Tuning an antibody Fv against a DUF4286 family protein

The target was a DUF4286 family protein from Chitinophagaceae: MLIYNITMQAEWQIHDAWLLWMYETYLPYAMESGCFEKYQLVQLLETDDSEGPTYALQLYAQSKADYNRYLELYLPQIEHQSLEKWEGSLVSFATLMQVVE

The starting antibody Fv was: VH: QVQLKQSGPGLVQPSQSLSITCTVSGFSLSKHFIHWVRQSPGKGLEWLGVIDMDSDTEYNTPFTSRLSINKDNSKSQVFFKMNSLQSNDTAIYYCARFLGSFSDAEPYWGQGTLVTVSA VL: DILLTQSPVILSVSPGERVSFSCRASQSIGTFLHWYQQRTNGSPRLLIKYANYLESGIPSRFSGSGSGTDFTLSINSVESEDIADYYCQQIRNYPLTFGAGTKLELK

The site was a helical surface of the target. It included charged side chains (Lys64, Arg69, Glu72), polar ones (Asn68, Gln77, His80) and a largely hydrophobic group (Tyr29, Leu73, Tyr74, Pro76). The heavy chain initially lay mainly over Lys64 to Glu72, and the light chain mainly over Arg69 to His80.

Antibody residues are marked heavy or light, and all others belong to the target. Numbering is sequential along each chain and follows no antibody scheme. All structures and outcomes were computed predictions, not laboratory measurements. Each variant was compared with the parent sequence, meaning the best design up to that point, and its mutations were carried forward only where stated.

Variant 1. Heavy S55G and heavy S103D left predicted binding about the same. Neither serine had held a steady contact with the target. Heavy Gly55 made none either, and heavy Asp103 only grazed His80 and Leu83, so the interface changed little.

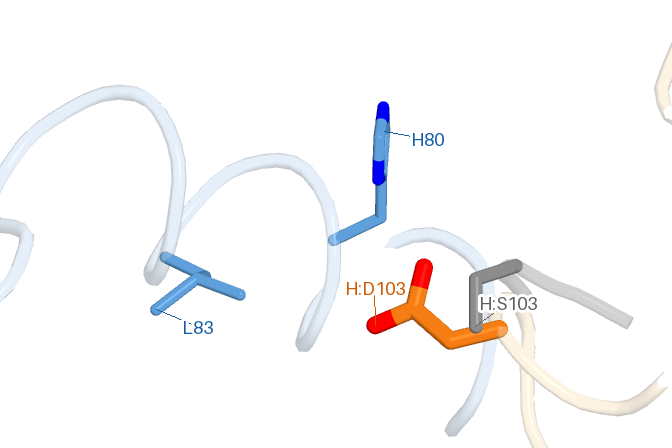
Heavy S103D is shown near His80 and Leu83, with the old side chain gray, the new one orange and target residues blue. Throughout, dashed lines are the polar contacts of just the one model drawn; the description keeps to bonds found in a majority of the models.

Variant 2. With light T31L and light F32D, the antibody was predicted to bind worse. Light Thr31 had hydrogen-bonded to Gln77, which a leucine side chain cannot do. Light Phe32 had rested against Tyr29 and Tyr74, whereas aspartate only brushed Tyr74. A small charged group probably suited that aromatic patch poorly, though either loss could have mattered.

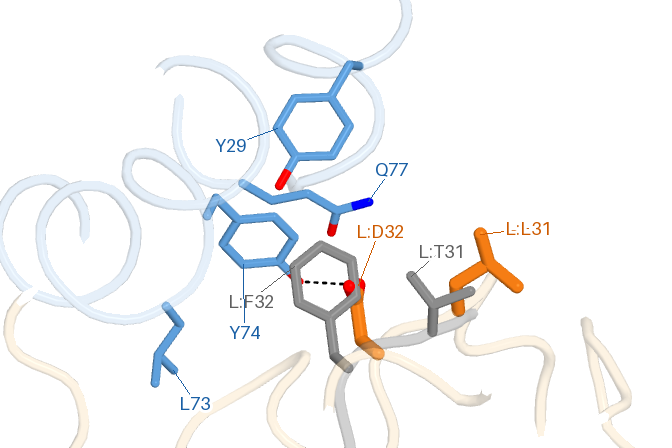
Light F32D and light T31L are shown with target Tyr29, Leu73, Tyr74 and Gln77.

Variant 3. Light Y50S with light L96I was predicted to bind worse. Light Tyr50 had hydrogen-bonded to the Leu73 backbone while lying against Pro76 and Gln77, but serine offered only a hydrogen bond to Gln77. Light Ile96 lost the leucine's faint contact with Leu73. The new polar contact apparently could not make up for these losses.

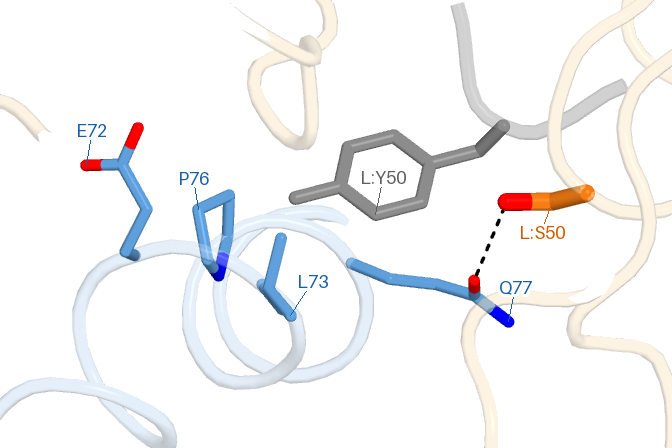
Light Y50S is shown with target Glu72, Leu73, Pro76 and Gln77.

Variant 4. Heavy D56Y and light N52S improved predicted binding, and both entered the parent sequence. Heavy Asp56 had formed a salt bridge with Lys64. Tyrosine gave that up but lay against both Lys64 and Ala65, while light position 52 had no steady contact before or after. Covering the lysine's hydrocarbon stem and the alanine's methyl may have been worth more than the charge pair, although the mutations were not tested separately.

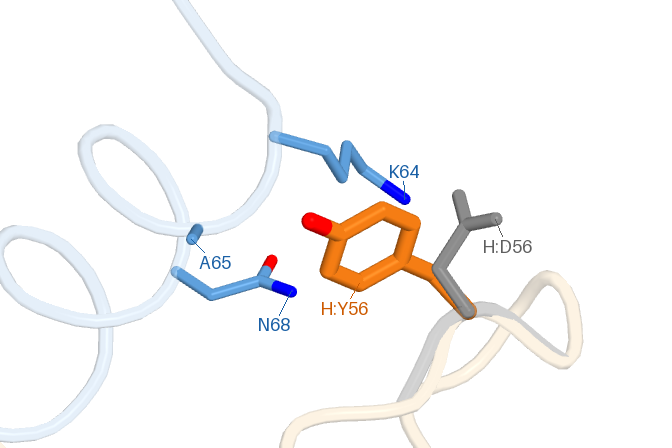
Heavy D56Y is shown with target Lys64, Ala65 and Asn68.

Variant 5. Heavy F33Y plus light R92M made no appreciable difference to predicted binding. Heavy Tyr33 kept the ring's contacts with Asn68, Leu71 and Glu72 and added a hydrogen bond to Asn68. Light Met92 retained a backbone hydrogen bond to Tyr74 but lost the arginine's other contacts with Tyr74 and its bonds to the Glu32 and Ser33 backbones. It also removed a positive charge near Arg69, so gains and losses may have cancelled.

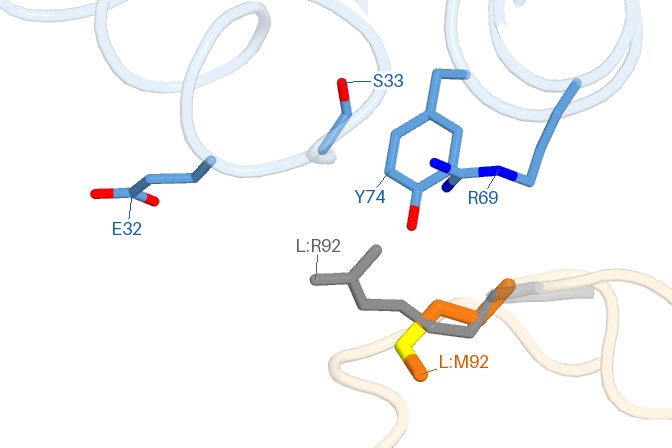
Light R92M is shown with target Glu32, Ser33, Arg69 and Tyr74.

Variant 6. The pairing of heavy D52S and light Y94F was predicted to bind worse. Heavy Ser52 still touched Asn68 but lacked the aspartate's hydrogen bond to it and its salt bridge with Lys64. Light Phe94 lay against Arg69 and Leu73, with no hydroxyl to keep the bond to Glu72. Light Tyr50 also lost its bond to the Leu73 backbone, so the cost may have been spread over several polar contacts.

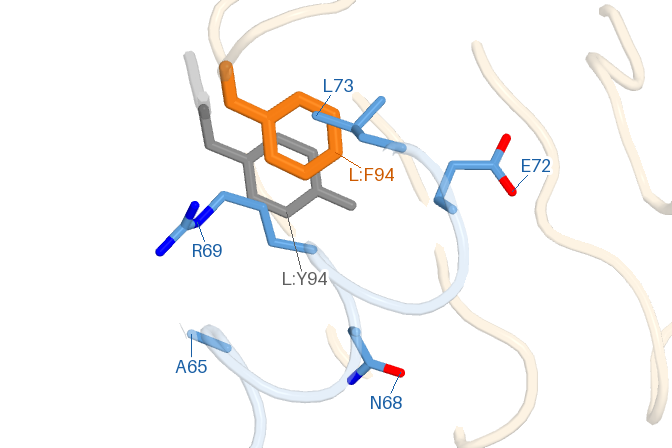
Light Y94F is shown with target Ala65, Asn68, Arg69, Glu72 and Leu73.

Variant 7. Heavy D54E and light Y50L made predicted binding far worse. Heavy Glu54 preserved the salt bridge with Lys64. Light Leu50 stayed against Gln77 but could not replace the tyrosine's hydrogen bond to the Leu73 backbone. That was the clearest loss, although a cost from the longer glutamate could not be excluded.

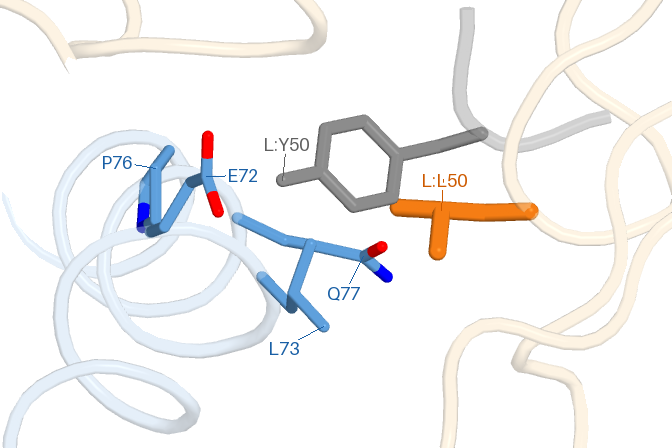
Light Y50L is shown with target Glu72, Leu73, Pro76 and Gln77.

Variant 8. Carrying heavy D52E and light Y53E, the antibody was predicted to bind far worse. In the parent sequence, heavy Asp52 had engaged Lys64 and Asn68, and light Tyr53 had grazed His80. The variant could not be placed reliably on the target, so there were no new contacts to explain the result.

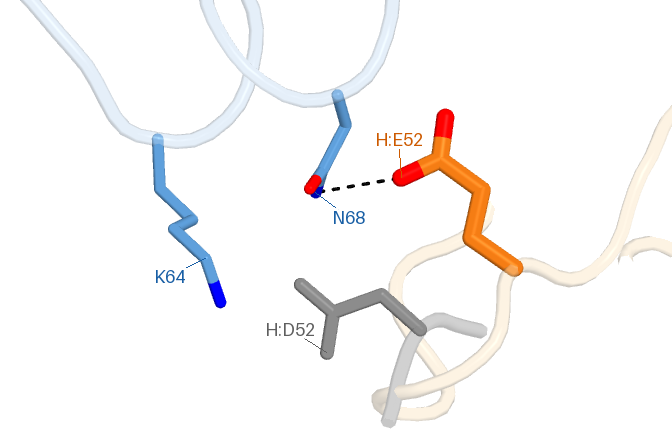
Heavy D52E is shown with target Lys64 and Asn68.

Variant 9. Heavy E58D with light Y50G was predicted to bind far worse. Either acid at heavy position 58 only skimmed Ala65. Light Gly50 lost both the bond to the Leu73 backbone and the contact with Gln77, making removal of the tyrosine the likelier cause.

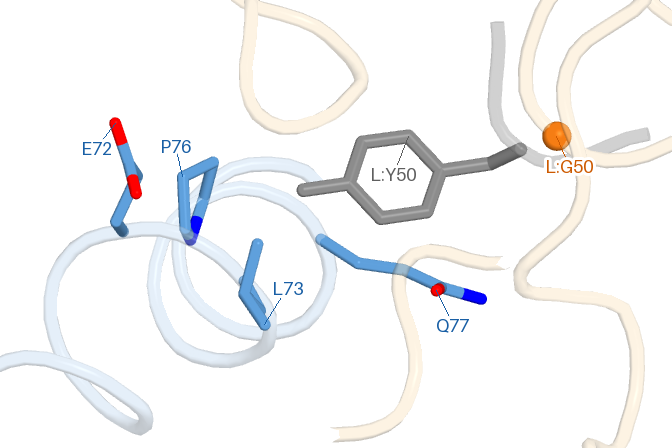
Light Y50G is shown with target Glu72, Leu73, Pro76 and Gln77.

Variant 10. After heavy H35Y and light I91F, predicted binding was far worse. Heavy His35 had pressed against Glu72 and hydrogen-bonded to it, whereas tyrosine scarcely touched it. Light Phe91 kept the isoleucine's contact with Leu73. Elsewhere, light Tyr94 lost its bond to Glu72, and light Arg92 shifted its packing from Tyr74 to Ser33. The larger rings may have crowded the center of the interface.

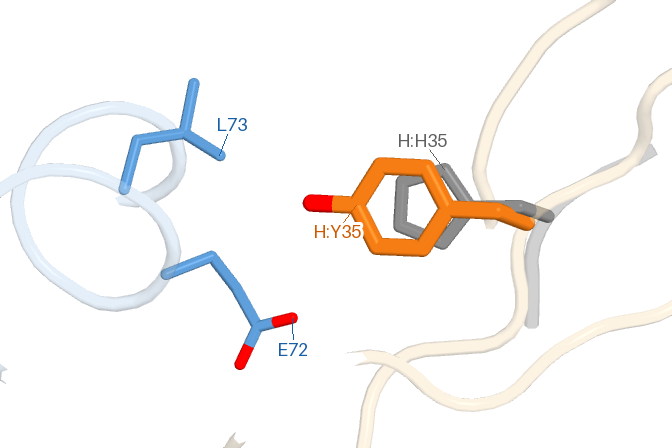
Heavy H35Y is shown with target Glu72 and Leu73.

Variant 11. Light T31R and light L96F gave a variant predicted to bind far worse. Light Arg31 lost the threonine's marginal contact with Gln77, while light Phe96 met Leu73 as leucine had. Light Tyr50 no longer lay against Gln77, nor light Tyr94 against Arg69, suggesting that added bulk had unsettled neighboring contacts.

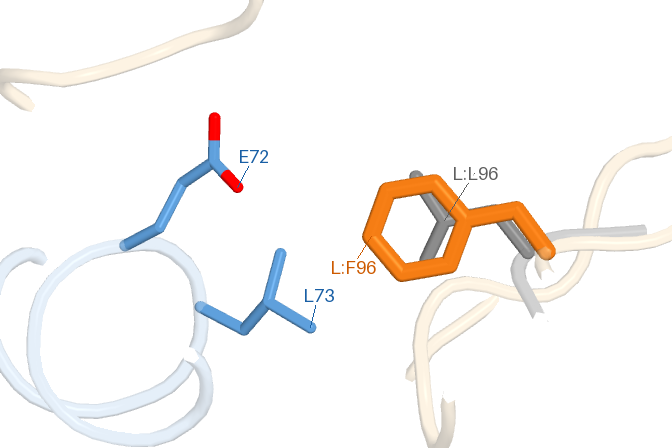
Light L96F is shown with target Glu72 and Leu73.

Variant 12. With heavy Y56L and heavy L99F, predicted binding was essentially unchanged. Heavy Leu56 covered Lys64 and Ala65 as tyrosine had, consistent with a role for nonpolar surface there. Heavy position 99 still only brushed Glu72. Among other shifts, heavy Asp52 lost its salt bridge with Lys64, while heavy Met53 and heavy Asp54 gained contacts with Asn68, perhaps in compensation.

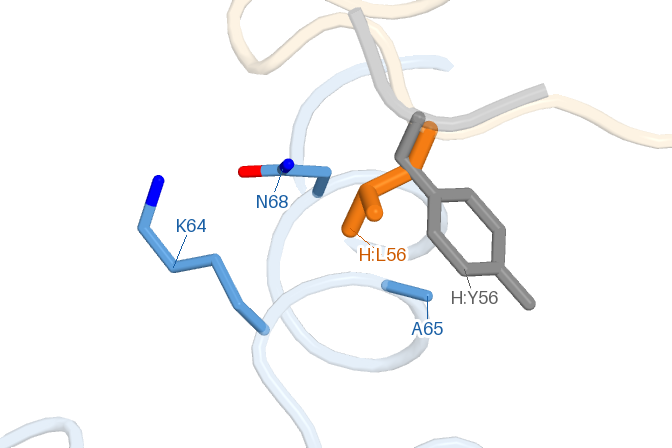
Heavy Y56L is shown with target Lys64, Ala65 and Asn68, with the old binder laid onto the new pose.

Variant 13. Heavy D52A plus light Y50N was predicted to bind far worse. Heavy Ala52 lost the salt bridge with Lys64 and the hydrogen bond to Asn68, which it now hardly reached. Light Asn50 touched and hydrogen-bonded to Gln77 but lacked the bond to the Leu73 backbone. Both shorter side chains could have contributed.

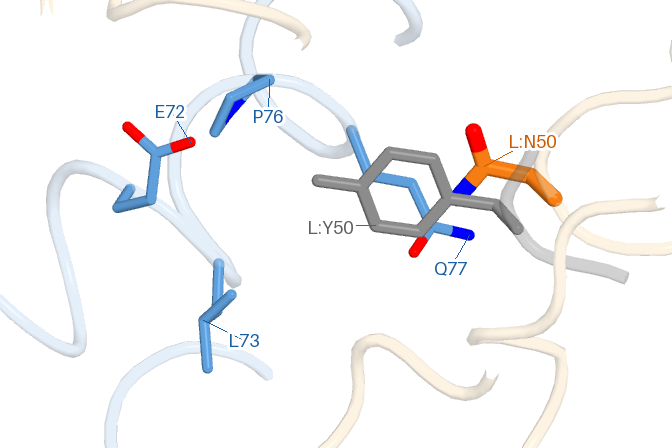
Light Y50N is shown with target Glu72, Leu73, Pro76 and Gln77.

Variant 14. With heavy F98T and heavy S103D, the antibody was predicted to bind far better, and both joined the parent sequence. Heavy Phe98 had only grazed Glu72, whereas threonine hydrogen-bonded to it. Heavy position 103 remained without a steady contact. Elsewhere, heavy Met53 and heavy Asp54 engaged Asn68 and light Thr31 bonded to Gln77, while the heavy Asp52 salt bridge and some packing against Leu71 and Glu72 disappeared. Heavy S103D had also appeared in the neutral variant 1, so a small hydroxyl partner for the Glu72 carboxylate was the likelier explanation, though it was never tested alone.

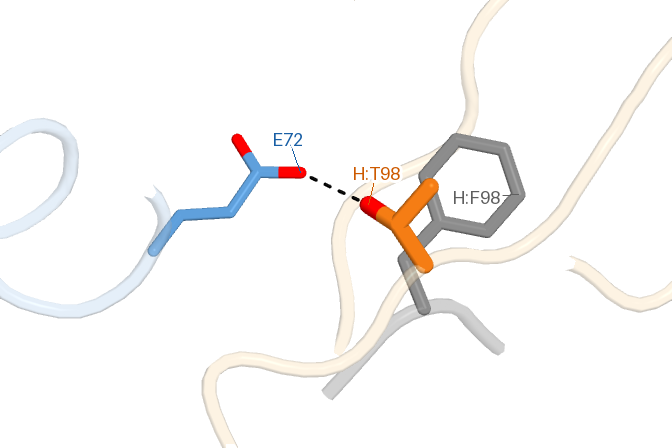
Heavy F98T is shown with target Glu72.

Variant 15. Heavy Y56N and light Y94G left predicted binding far worse. Heavy Asn56 kept the contact with Ala65 but no longer covered Lys64, and light Gly94 lost the tyrosine's contact with Arg69. Each mutation removed a ring from beside a long basic side chain, probably sacrificing useful packing.

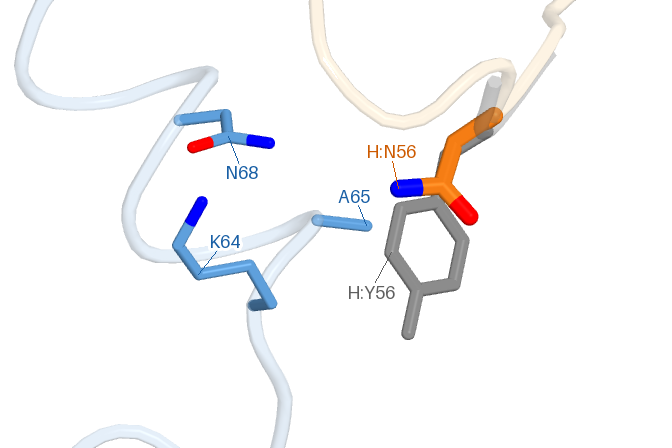
Heavy Y56N is shown with target Lys64, Ala65 and Asn68.

Variant 16. The combination of heavy G100A and light Y53F was predicted to bind far worse. Heavy Gly100 had skimmed Leu71, Glu72 and Pro76, but alanine brushed only Pro76. Light Phe53 lost the tyrosine's contact with His80, and heavy Met53 and heavy Asp54 lost theirs with Asn68, although some earlier contacts returned. The added methyl or the missing hydroxyl may have shifted the fit, but the contacts did not clearly explain so large a drop.

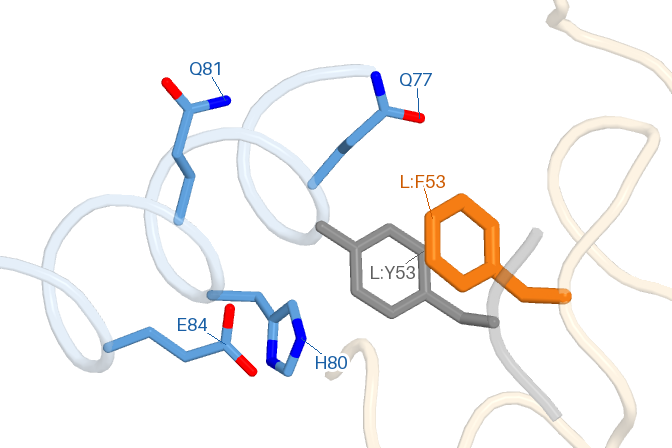
Light Y53F is shown with target Gln77, His80, Gln81 and Glu84.

The best design was variant 14, which carried heavy D56Y, heavy F98T, heavy S103D and light N52S. Its interface was modelled with confidence, and it was predicted to bind far better than the starting antibody.

Its sequence was: VH: QVQLKQSGPGLVQPSQSLSITCTVSGFSLSKHFIHWVRQSPGKGLEWLGVIDMDSYTEYNTPFTSRLSINKDNSKSQVFFKMNSLQSNDTAIYYCARTLGSFDDAEPYWGQGTLVTVSA VL: DILLTQSPVILSVSPGERVSFSCRASQSIGTFLHWYQQRTNGSPRLLIKYASYLESGIPSRFSGSGSGTDFTLSINSVESEDIADYYCQQIRNYPLTFGAGTKLELK

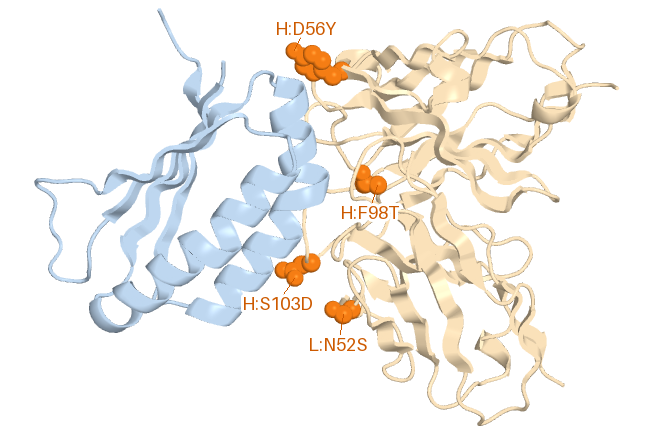
The final complex is shown with the target pale blue, the binder pale orange and the side chains that differ from the start as orange spheres.

For this target, the predictions favored compact hydrogen-bonding partners for Glu72, supplied by heavy His35 and heavy Thr98. They also favored aspartates at heavy positions 52 and 54 around Asn68 and Lys64, and a large side chain such as tyrosine or leucine at heavy position 56 to cover Lys64 and Ala65. Rings carried much of the remaining interface: heavy Phe33 on Asn68 and Glu72, heavy Phe102 and light Tyr53 on His80, light Phe32 on Tyr29 and Tyr74, and light Tyr94 on Arg69. Light Tyr50 combined packing with a bond to the Leu73 backbone, and every variant that replaced it fared worse. Light Arg92 bonded to Glu32 and Tyr74, though methionine was tolerated there alongside heavy F33Y.

The predictions disfavored variants that replaced heavy Asp52, traded contacting rings for small side chains, or added bulk at heavy positions 35 and 100 or light positions 91 and 96. Because the mutations came in pairs, each preference at a single position remained an inference.